Substitutions in a nanobody against a Rhizobium phage tail assembly chaperone

Target, the chaperone or possibly one domain of it: MPEEAEPQGWDGYLWRAWNALKFDRNYPGMGGETPISYTAYARYADDHGIRGEEFEFFLKMMQAIDDEWLSWRAEQRRREEEASKNRRNA

Starting nanobody, numbered sequentially like the target: QVQLVESGGGLVQAGGSLRLSCAASGSGSGPPLVGWYRQAPGKQRELVAAILTRTLTYYADSVKGRFTLSRDNAKNTVYLQMNSLKPEDTAVYYCNVFADDDYWGQGTQVTVSS

The predicted pose of the binder on its target:
């Protein structure tokens, strides 16, 4: 039985939104991925009727999710560079 | 280059428990987002549980209260603890991060007998 005060429904759509927006960012050749833009979040929210305080919550959560993702991606790039350097030196 | 490998499936009687593992290859922590999906024969793959951040999780209504996610960062593994299993939980279970090429592993079969 769903409870209205529980965050499960919101969490479900957050997963869908992040998967929908995952490529709505820049991929510069030298610096890795940029954050998903505010405009992408605003357009997604508008298309799905997410406004006001609900939009503030949506944006805060999505940016937190993307921040963790980008941090992890930066660490993966660092490890790949180190592994590639070790292969060349071997 | 991170790969996710599912394991821990098996045959269990209704009411039983299983713990599935989603192990990430490589050193350090695995990816921050991990979703568990299941697909029964003739049905579409469905999301059953997901970690979105360190503190934000999602459970589908059909499994809430019975399934629990956890993460062991030292082992780069996300676990799905499945309790009070029902025959309708029978499916191949997959874990995935947000994959660009739509790659899905072989999954791990869970079969719940009545």
């Amino acid at each position: 039985m769903p409870e209205e005060a529980e965050p499960q429904g919101w969490d479900g759509y957050l997963w869908r939104a992040w998967n929908a927006l995952k490529f709505d960012r820049n991929y510069p050749g030298m610096g890795g991925e940029t954050p998903i833009s505010y405009t992408a979040y605003a357009r997604y929210a508008d298309d799905h009727g997410i406004r006001g305080e609900e939009f503030e919550f949506f944006l805060k959560m999505m940016q937190a999710i993307d921040d963790e993702w980008l941090s992890w991606r930066a660490e993966q790039r660092r490890r790949e560079e180190e592994a590639s350097k070790n292969r060349r030196n071997a | 280059q991170v790969q996710l490998v599912e394991s821990g499936g098996g045959l269990v009687q209704a009411g039983g428990s299983l713990r599935l593992s989603c192990a990430a290859s490589g050193s350090g922590s695995g990816p921050p987002l991990v979703g568990w999906y299941r697909q029964a024969p003739g049905k579409q793959r469905e999301l059953v549980a997901a970690i979105l951040t360190r503190t934000l999780t999602y459970y589908a209504d059909s499994v809430k209260g019975r399934f629990t996610l956890s993460r062991d960062n030292a082992k780069n593994t996300v676990y799905l603890q499945m309790n009070s299993l029902k025959p309708e939980d029978t499916a191949v279970y997959y874990c995935n991060v947000f994959a660009d090429d739509d790659y899905w592993g072989q999954g791990t079969q869970v079969t719940v007998s009545s």

All structures and binding effects were computed, not measured, and may be mistaken.

The first design combined Gly30Asn, Leu33Gln and Phe98Ile. On the target, Gly30 made a backbone hydrogen bond to Trp72, Leu33 lay against Trp15, Trp18, Ile65 and Trp69, and Phe98 touched Lys22 and Trp69. Given these substitutions, the variant was expected to roughly equal its parent, the starting design, which was kept. Asn30 preserved the bond, Gln33 hydrogen-bonded to the target's Ile65 backbone, and Ile98 shifted to Trp15 and Trp18, so gains may have offset losses.

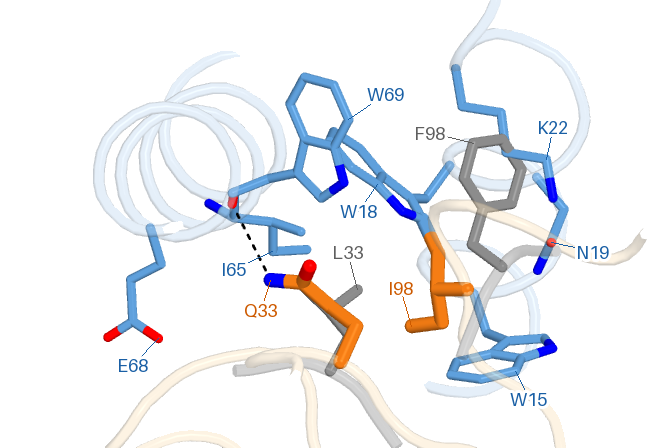
Leu33Gln and Phe98Ile near target Trp15, Trp18, Ile65 and Trp69, with old side chains gray, new ones orange and target residues blue. Dashes in these pictures mark polar contacts in a single prediction; the description keeps to bonds found in a majority of the models.

Leu33Ala shortened the CDR1 leucine within that hydrophobic patch. The interface was predicted to become weaker. Ala33 only grazed target Trp15, and although the binder's Phe98 gained contact with Trp15 and Ile65, the space was probably left underfilled.

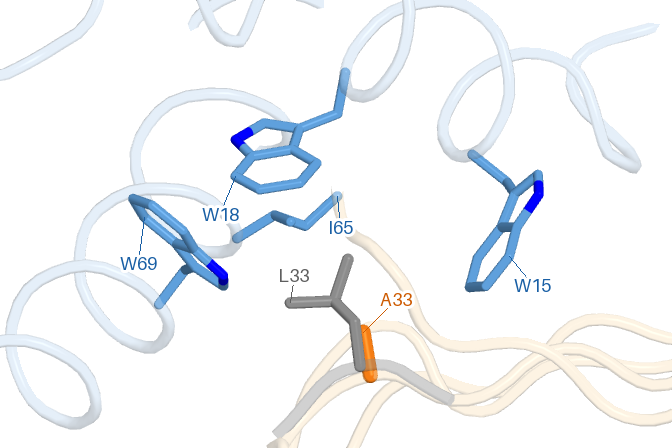
Leu33Ala with target Trp15, Trp18, Ile65 and Trp69.

Pro32Asn, Thr53Gln and Arg54Val came together. Pro32 rested against target Glu68, Trp69 and Trp72, Thr53 met Ile65 and Glu68, and Arg54 brushed Glu68. With these substitutions, the binder was expected to bind far worse. No reliable pose emerged, and the cause could not be assigned to one substitution.

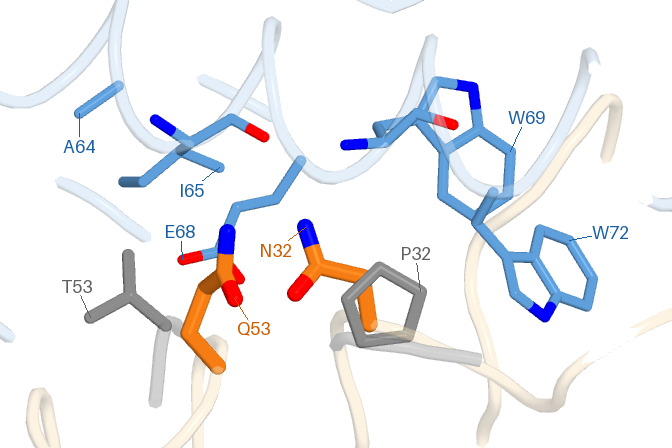
Pro32Asn and Thr53Gln, laid onto the parent's pose, near target Ile65, Glu68, Trp69 and Trp72.

Leu52Phe enlarged a CDR2 residue nestled against target Leu14, Trp15 and Ile65. The substitution was predicted to make binding much worse. The nanobody could not be placed with confidence, perhaps because a rigid ring fitted poorly in the leucine's space.

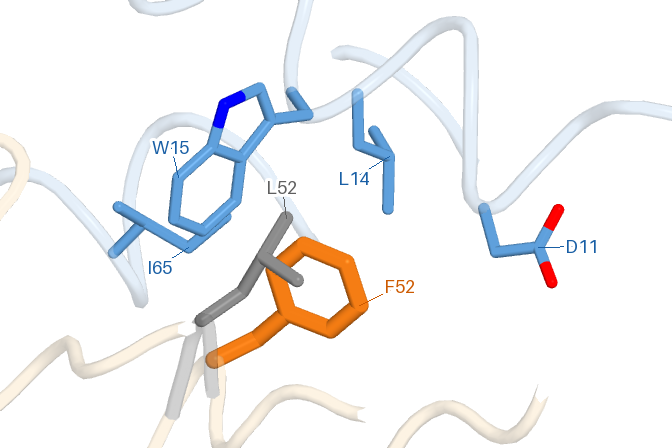
Leu52Phe with target Leu14, Trp15 and Ile65.

Leu33Pro again replaced the leucine among the target's tryptophans and Ile65. With proline in place, modelled engagement was far poorer than the parent's. The pose was uncertain; proline has less reach and restricts the backbone, either of which might have mattered.

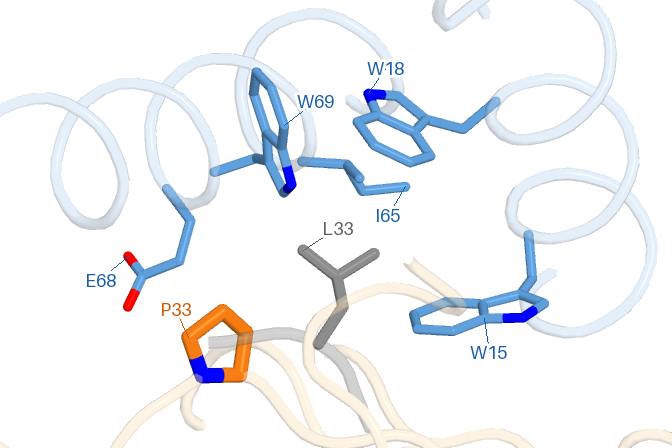
Leu33Pro with target Trp15, Trp18, Ile65 and Trp69.

Leu52Tyr put a phenol beside target Leu14, Trp15 and Ile65. The variant was expected to fall short of the parent. Tyr52 kept those contacts and hydrogen-bonded to the backbone of target Asp11 and Trp15, which may have partly compensated for an awkward ring, since the loss was smaller than with phenylalanine.

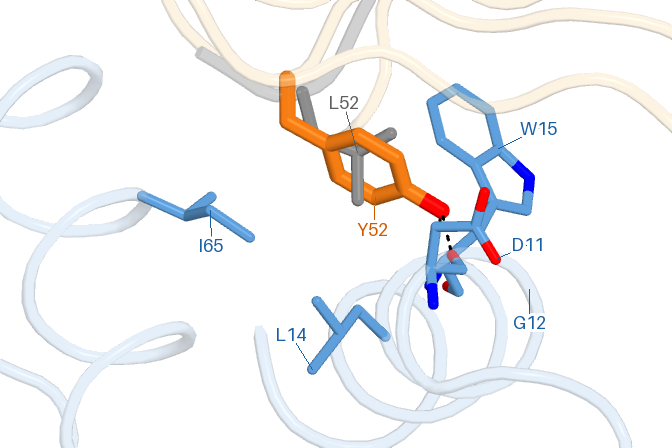
Leu52Tyr with target Asp11, Leu14, Trp15 and Ile65.

Pro32His and Val34Asp changed the proline beside target Glu68, Trp69 and Trp72 and a valine that scarcely reached Trp15. The computed interface became much weaker. No dependable pose was found. Losing the proline's fit or placing a charge at a hydrophobic position could each have contributed.

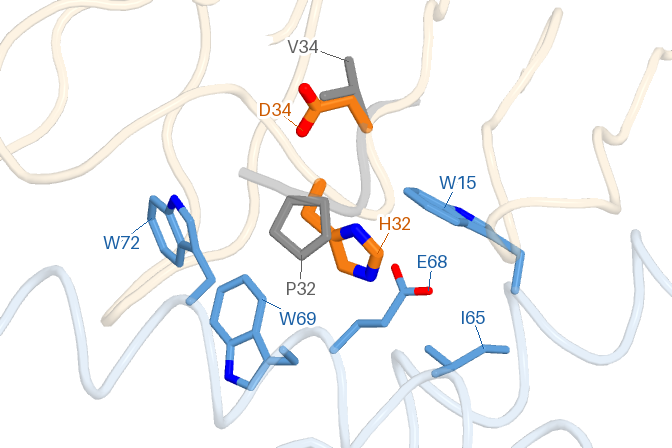
Pro32His and Val34Asp, laid onto the parent's pose, near target Trp15, Glu68, Trp69 and Trp72.

Gly30Ala and Pro31Ile altered two CDR1 residues at target Trp72, the first bonded through its backbone and the second lying against it. This binder was predicted to bind better, and it became the parent. Both contacts persisted, while the binder's Ser29 added a hydrogen bond to Trp72, and its Phe98 gained contact with target Phe23 and a backbone bond to Trp69. The pair may have settled the loops more favorably, though binder Val2 lost its contact.

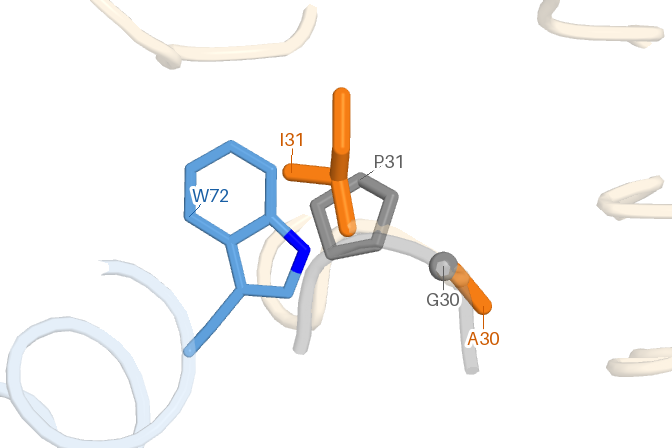
Gly30Ala and Pro31Ile with target Trp72.

Phe98Lys and Ala99Gly lay in CDR3, where Phe98 touched target Trp18, Lys22, Phe23 and Trp69 and Ala99 touched Trp72. The pair was predicted to make binding far worse. Lys98 hydrogen-bonded to target Asn19 but sat close to the like-charged Lys22, and the binder's Ala30 lost its bond to Trp72. Repulsion and lost aromatic packing were plausible causes.

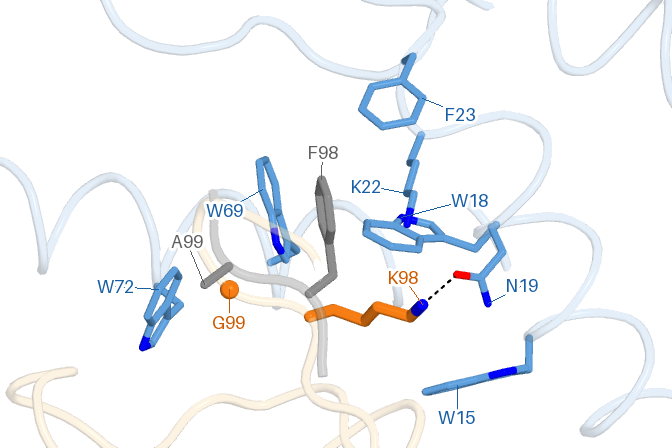
Phe98Lys and Ala99Gly near target Trp18, Asn19, Lys22, Phe23 and Trp72.

Ser29Ile, Ala30Met and Leu33Ile followed. Ser29 hydrogen-bonded to target Trp72 and Gln76, Ala30 bonded to Trp72, and Leu33 filled the hydrophobic patch. With all three in place, the target was engaged far worse in the model. The binding position was unresolved; the lost serine hydroxyl and added bulk were possible reasons.

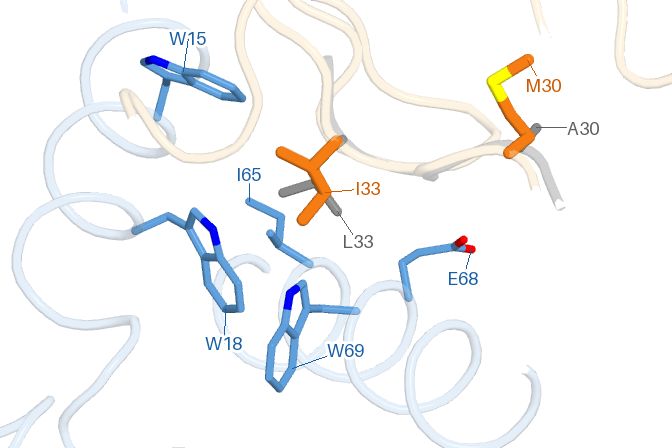
Leu33Ile and Ala30Met near target Trp15, Trp18, Ile65 and Trp69.

Leu56Arg replaced a CDR2 leucine that lay against target Asp11. The variant was expected to surpass the parent and was carried forward. Arg56 formed a salt bridge with Asp11, which binder Leu52 now also touched. A positive charge probably suited this acidic spot better than a hydrocarbon.

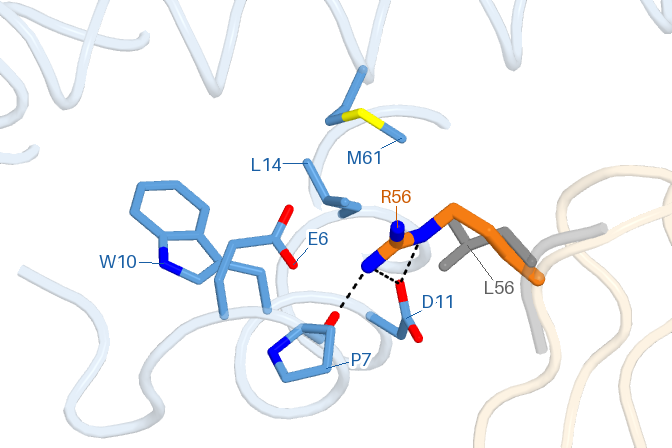
Leu56Arg with target Glu6, Asp11, Leu14 and Met61.

Ser27Thr, Thr53Tyr and Tyr58Thr were combined. Ser27 skimmed target Trp72 and Gln76, Thr53 met Ile65 and Glu68, and Tyr58 covered Asp11 and Gly12. The interface was predicted to weaken greatly. Thr27 touched Trp72 and Thr58 bonded to the backbone of Asp11 and Gly12, but Tyr53 left Glu68 for target Pro2 and Ala64, and binder Leu33 lost Trp69. The larger residue at 53 may have disturbed the fit, although it was not tested alone.

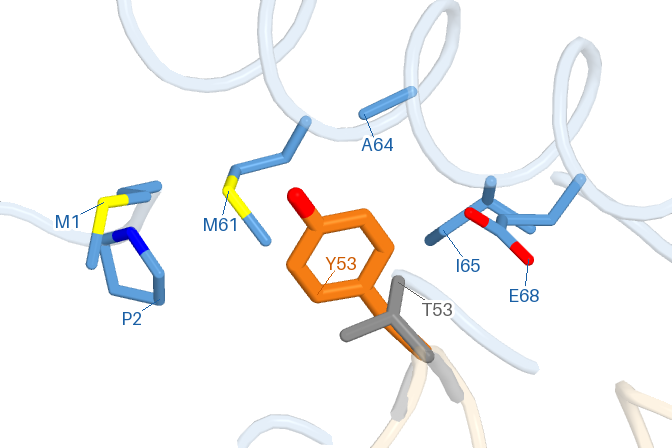
Thr53Tyr near target Pro2, Ala64, Ile65 and Glu68.

Arg54Lys exchanged basic residues at a position only lightly touching target Glu68. With this substitution, the binder was predicted to bind far worse. Lys54 lay more firmly against Glu68, but the binder's Ala30, Leu52 and Phe98 lost contacts with target Trp72, Leu14 and Phe23, respectively. These losses suggested a shifted pose, though why so mild a change would cause one was unclear.

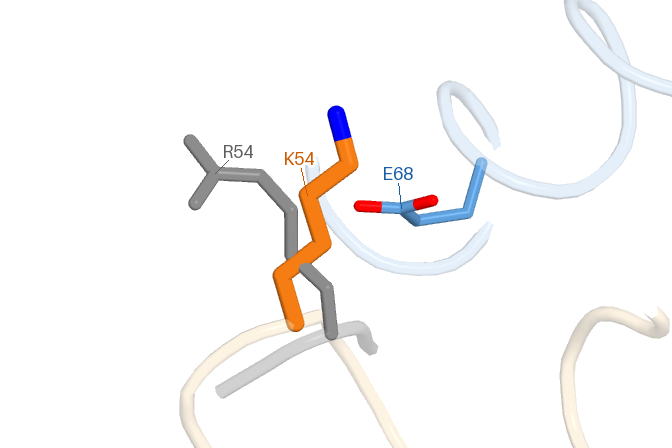
Arg54Lys with target Glu68.

Leu33Gln, Arg54Lys and Asp101Gly changed the leucine in the hydrophobic patch, the arginine near target Glu68 and a CDR3 aspartate that grazed target Phe23. Together they were predicted to improve binding, and all three passed into the parent. On the target, Gln33 touched Trp15, Trp18 and Ile65 and hydrogen-bonded to the Ile65 backbone, while Lys54 gained a backbone bond to Glu68. Gly101 made no lasting contact. Since Arg54Lys alone had fared badly, its effect apparently depended on the accompanying substitutions.

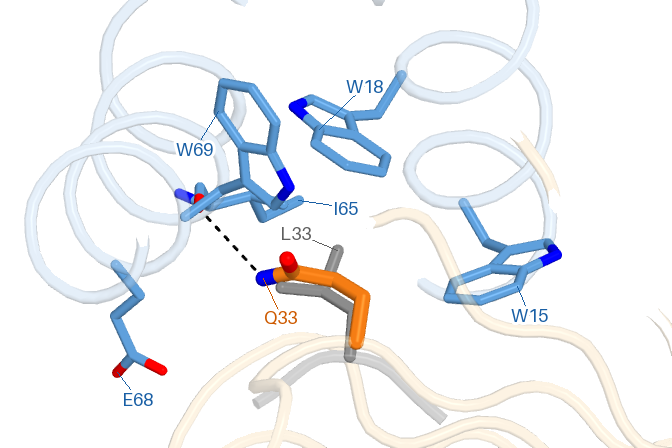
Leu33Gln with target Trp15, Trp18, Ile65 and Trp69.

Ile31Arg, Ala50Val and Asn96Phe came next. Ile31 touched target Trp72, Ala50 touched Trp15, and Asn96 just reached Trp15 and Asn19. With these in place, predicted engagement fell far below the parent's. Arg31 stayed at Trp72 and both Val50 and Phe96 met Trp15, but binder Phe98 lost its backbone bond to target Trp69. Crowding around Trp15 was one possible explanation.

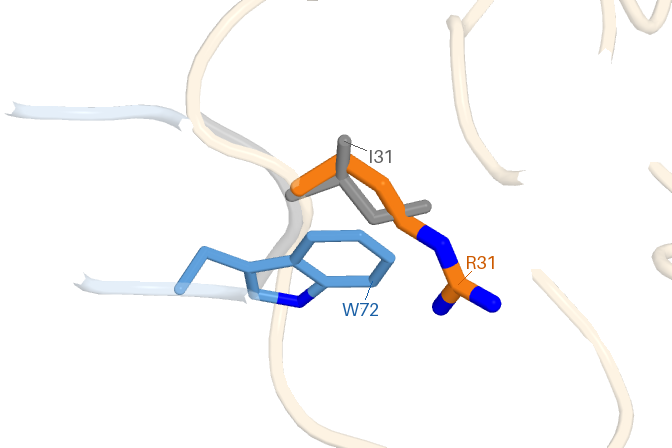
Ile31Arg with target Trp72.

Ser27Val replaced a CDR1 serine whose backbone bonded to target Gln76. The variant was expected to bind about as well as the parent, which was retained. Val27 rested against target Trp72 and the binder's Gly28 took over the bond, so the loop seemed able to adjust.

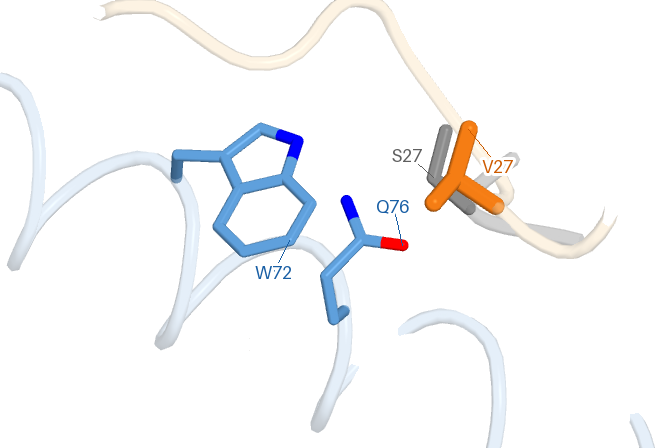
Ser27Val with target Trp72 and Gln76.

Leu52Ile and Phe98Ile altered the leucine against target Asp11, Trp15 and Ile65 and the ring against Trp18, Lys22, Phe23 and Trp69. The modelled interface became weaker. Ile52 kept the same partners, whereas Ile98 lost its packing with Phe23 and Trp69 but kept the backbone bond. Reduced coverage at 98 was a plausible cause, though a cost at 52 could not be excluded.

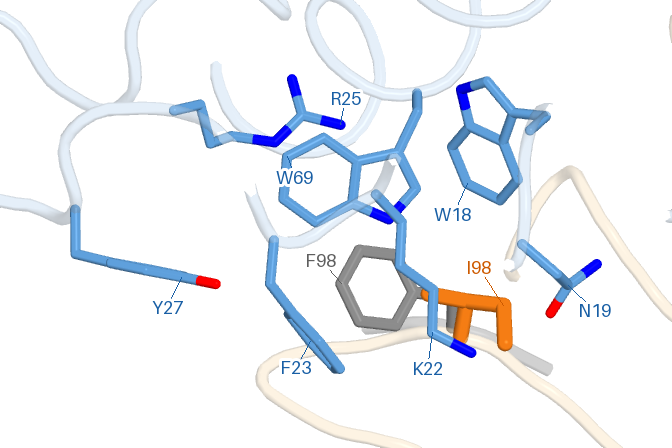
Phe98Ile near target Trp18, Lys22, Phe23 and Trp69.

Arg56Leu was paired with Phe98Ile. In this parent Arg56 formed salt bridges with target Glu6 and Asp11 and touched Met61, and Phe98 sat as before. The binder was expected to bind worse. Leu56 lost the bridges and Ile98 packed only against target Lys22, so both changes may have contributed.

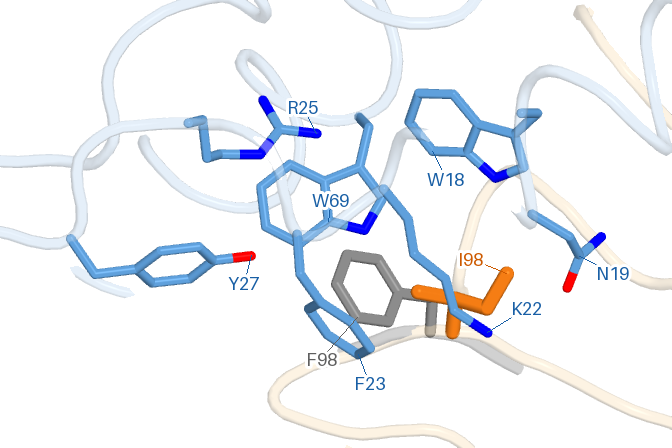
Phe98Ile beside target Trp18, Lys22, Phe23 and Trp69.

The best design overall carried Gly30Ala, Pro31Ile, Leu33Gln, Arg54Lys, Leu56Arg and Asp101Gly. It had a confidently modelled interface and was predicted to bind far better than the starting nanobody.

Final sequence: QVQLVESGGGLVQAGGSLRLSCAASGSGSAIPQVGWYRQAPGKQRELVAAILTKTRTYYADSVKGRFTLSRDNAKNTVYLQMNSLKPEDTAVYYCNVFADGDYWGQGTQVTVSS

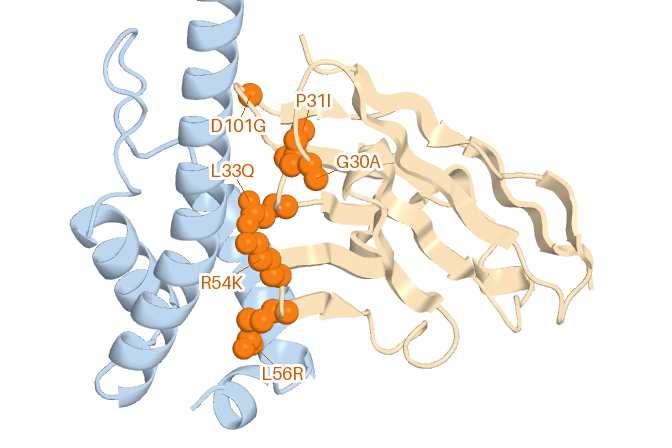
The final complex, with the target pale blue, the binder pale orange and side chains that differ from the start as orange spheres.

The predictions favored a binder that covered the target's helical, tryptophan-rich face and paired with its acidic residues. Around target Trp72, they favored Ser29 for hydrogen bonding, Ala30 and Ile31 as a pair, and retention of Pro32. Binder position 33 suited a medium-length side chain reaching target Trp15, Trp18 and Ile65, either leucine or, in combination, glutamine. Leucine was preferred at 52, and the favored designs kept Thr53, Tyr58 and an aromatic ring at 98, with framework Tyr37 and Leu47 at target Trp15. The clearest single gain was arginine at 56, facing target Asp11 and Glu6.

The predictions disfavored alanine or proline at 33, aromatic rings at 52, and lysine at 54 on its own. On weaker evidence from combined substitutions, they also argued against replacing Pro32 or Thr53, adding bulk at 50 and 96, and placing a positive charge at 98 beside target Lys22.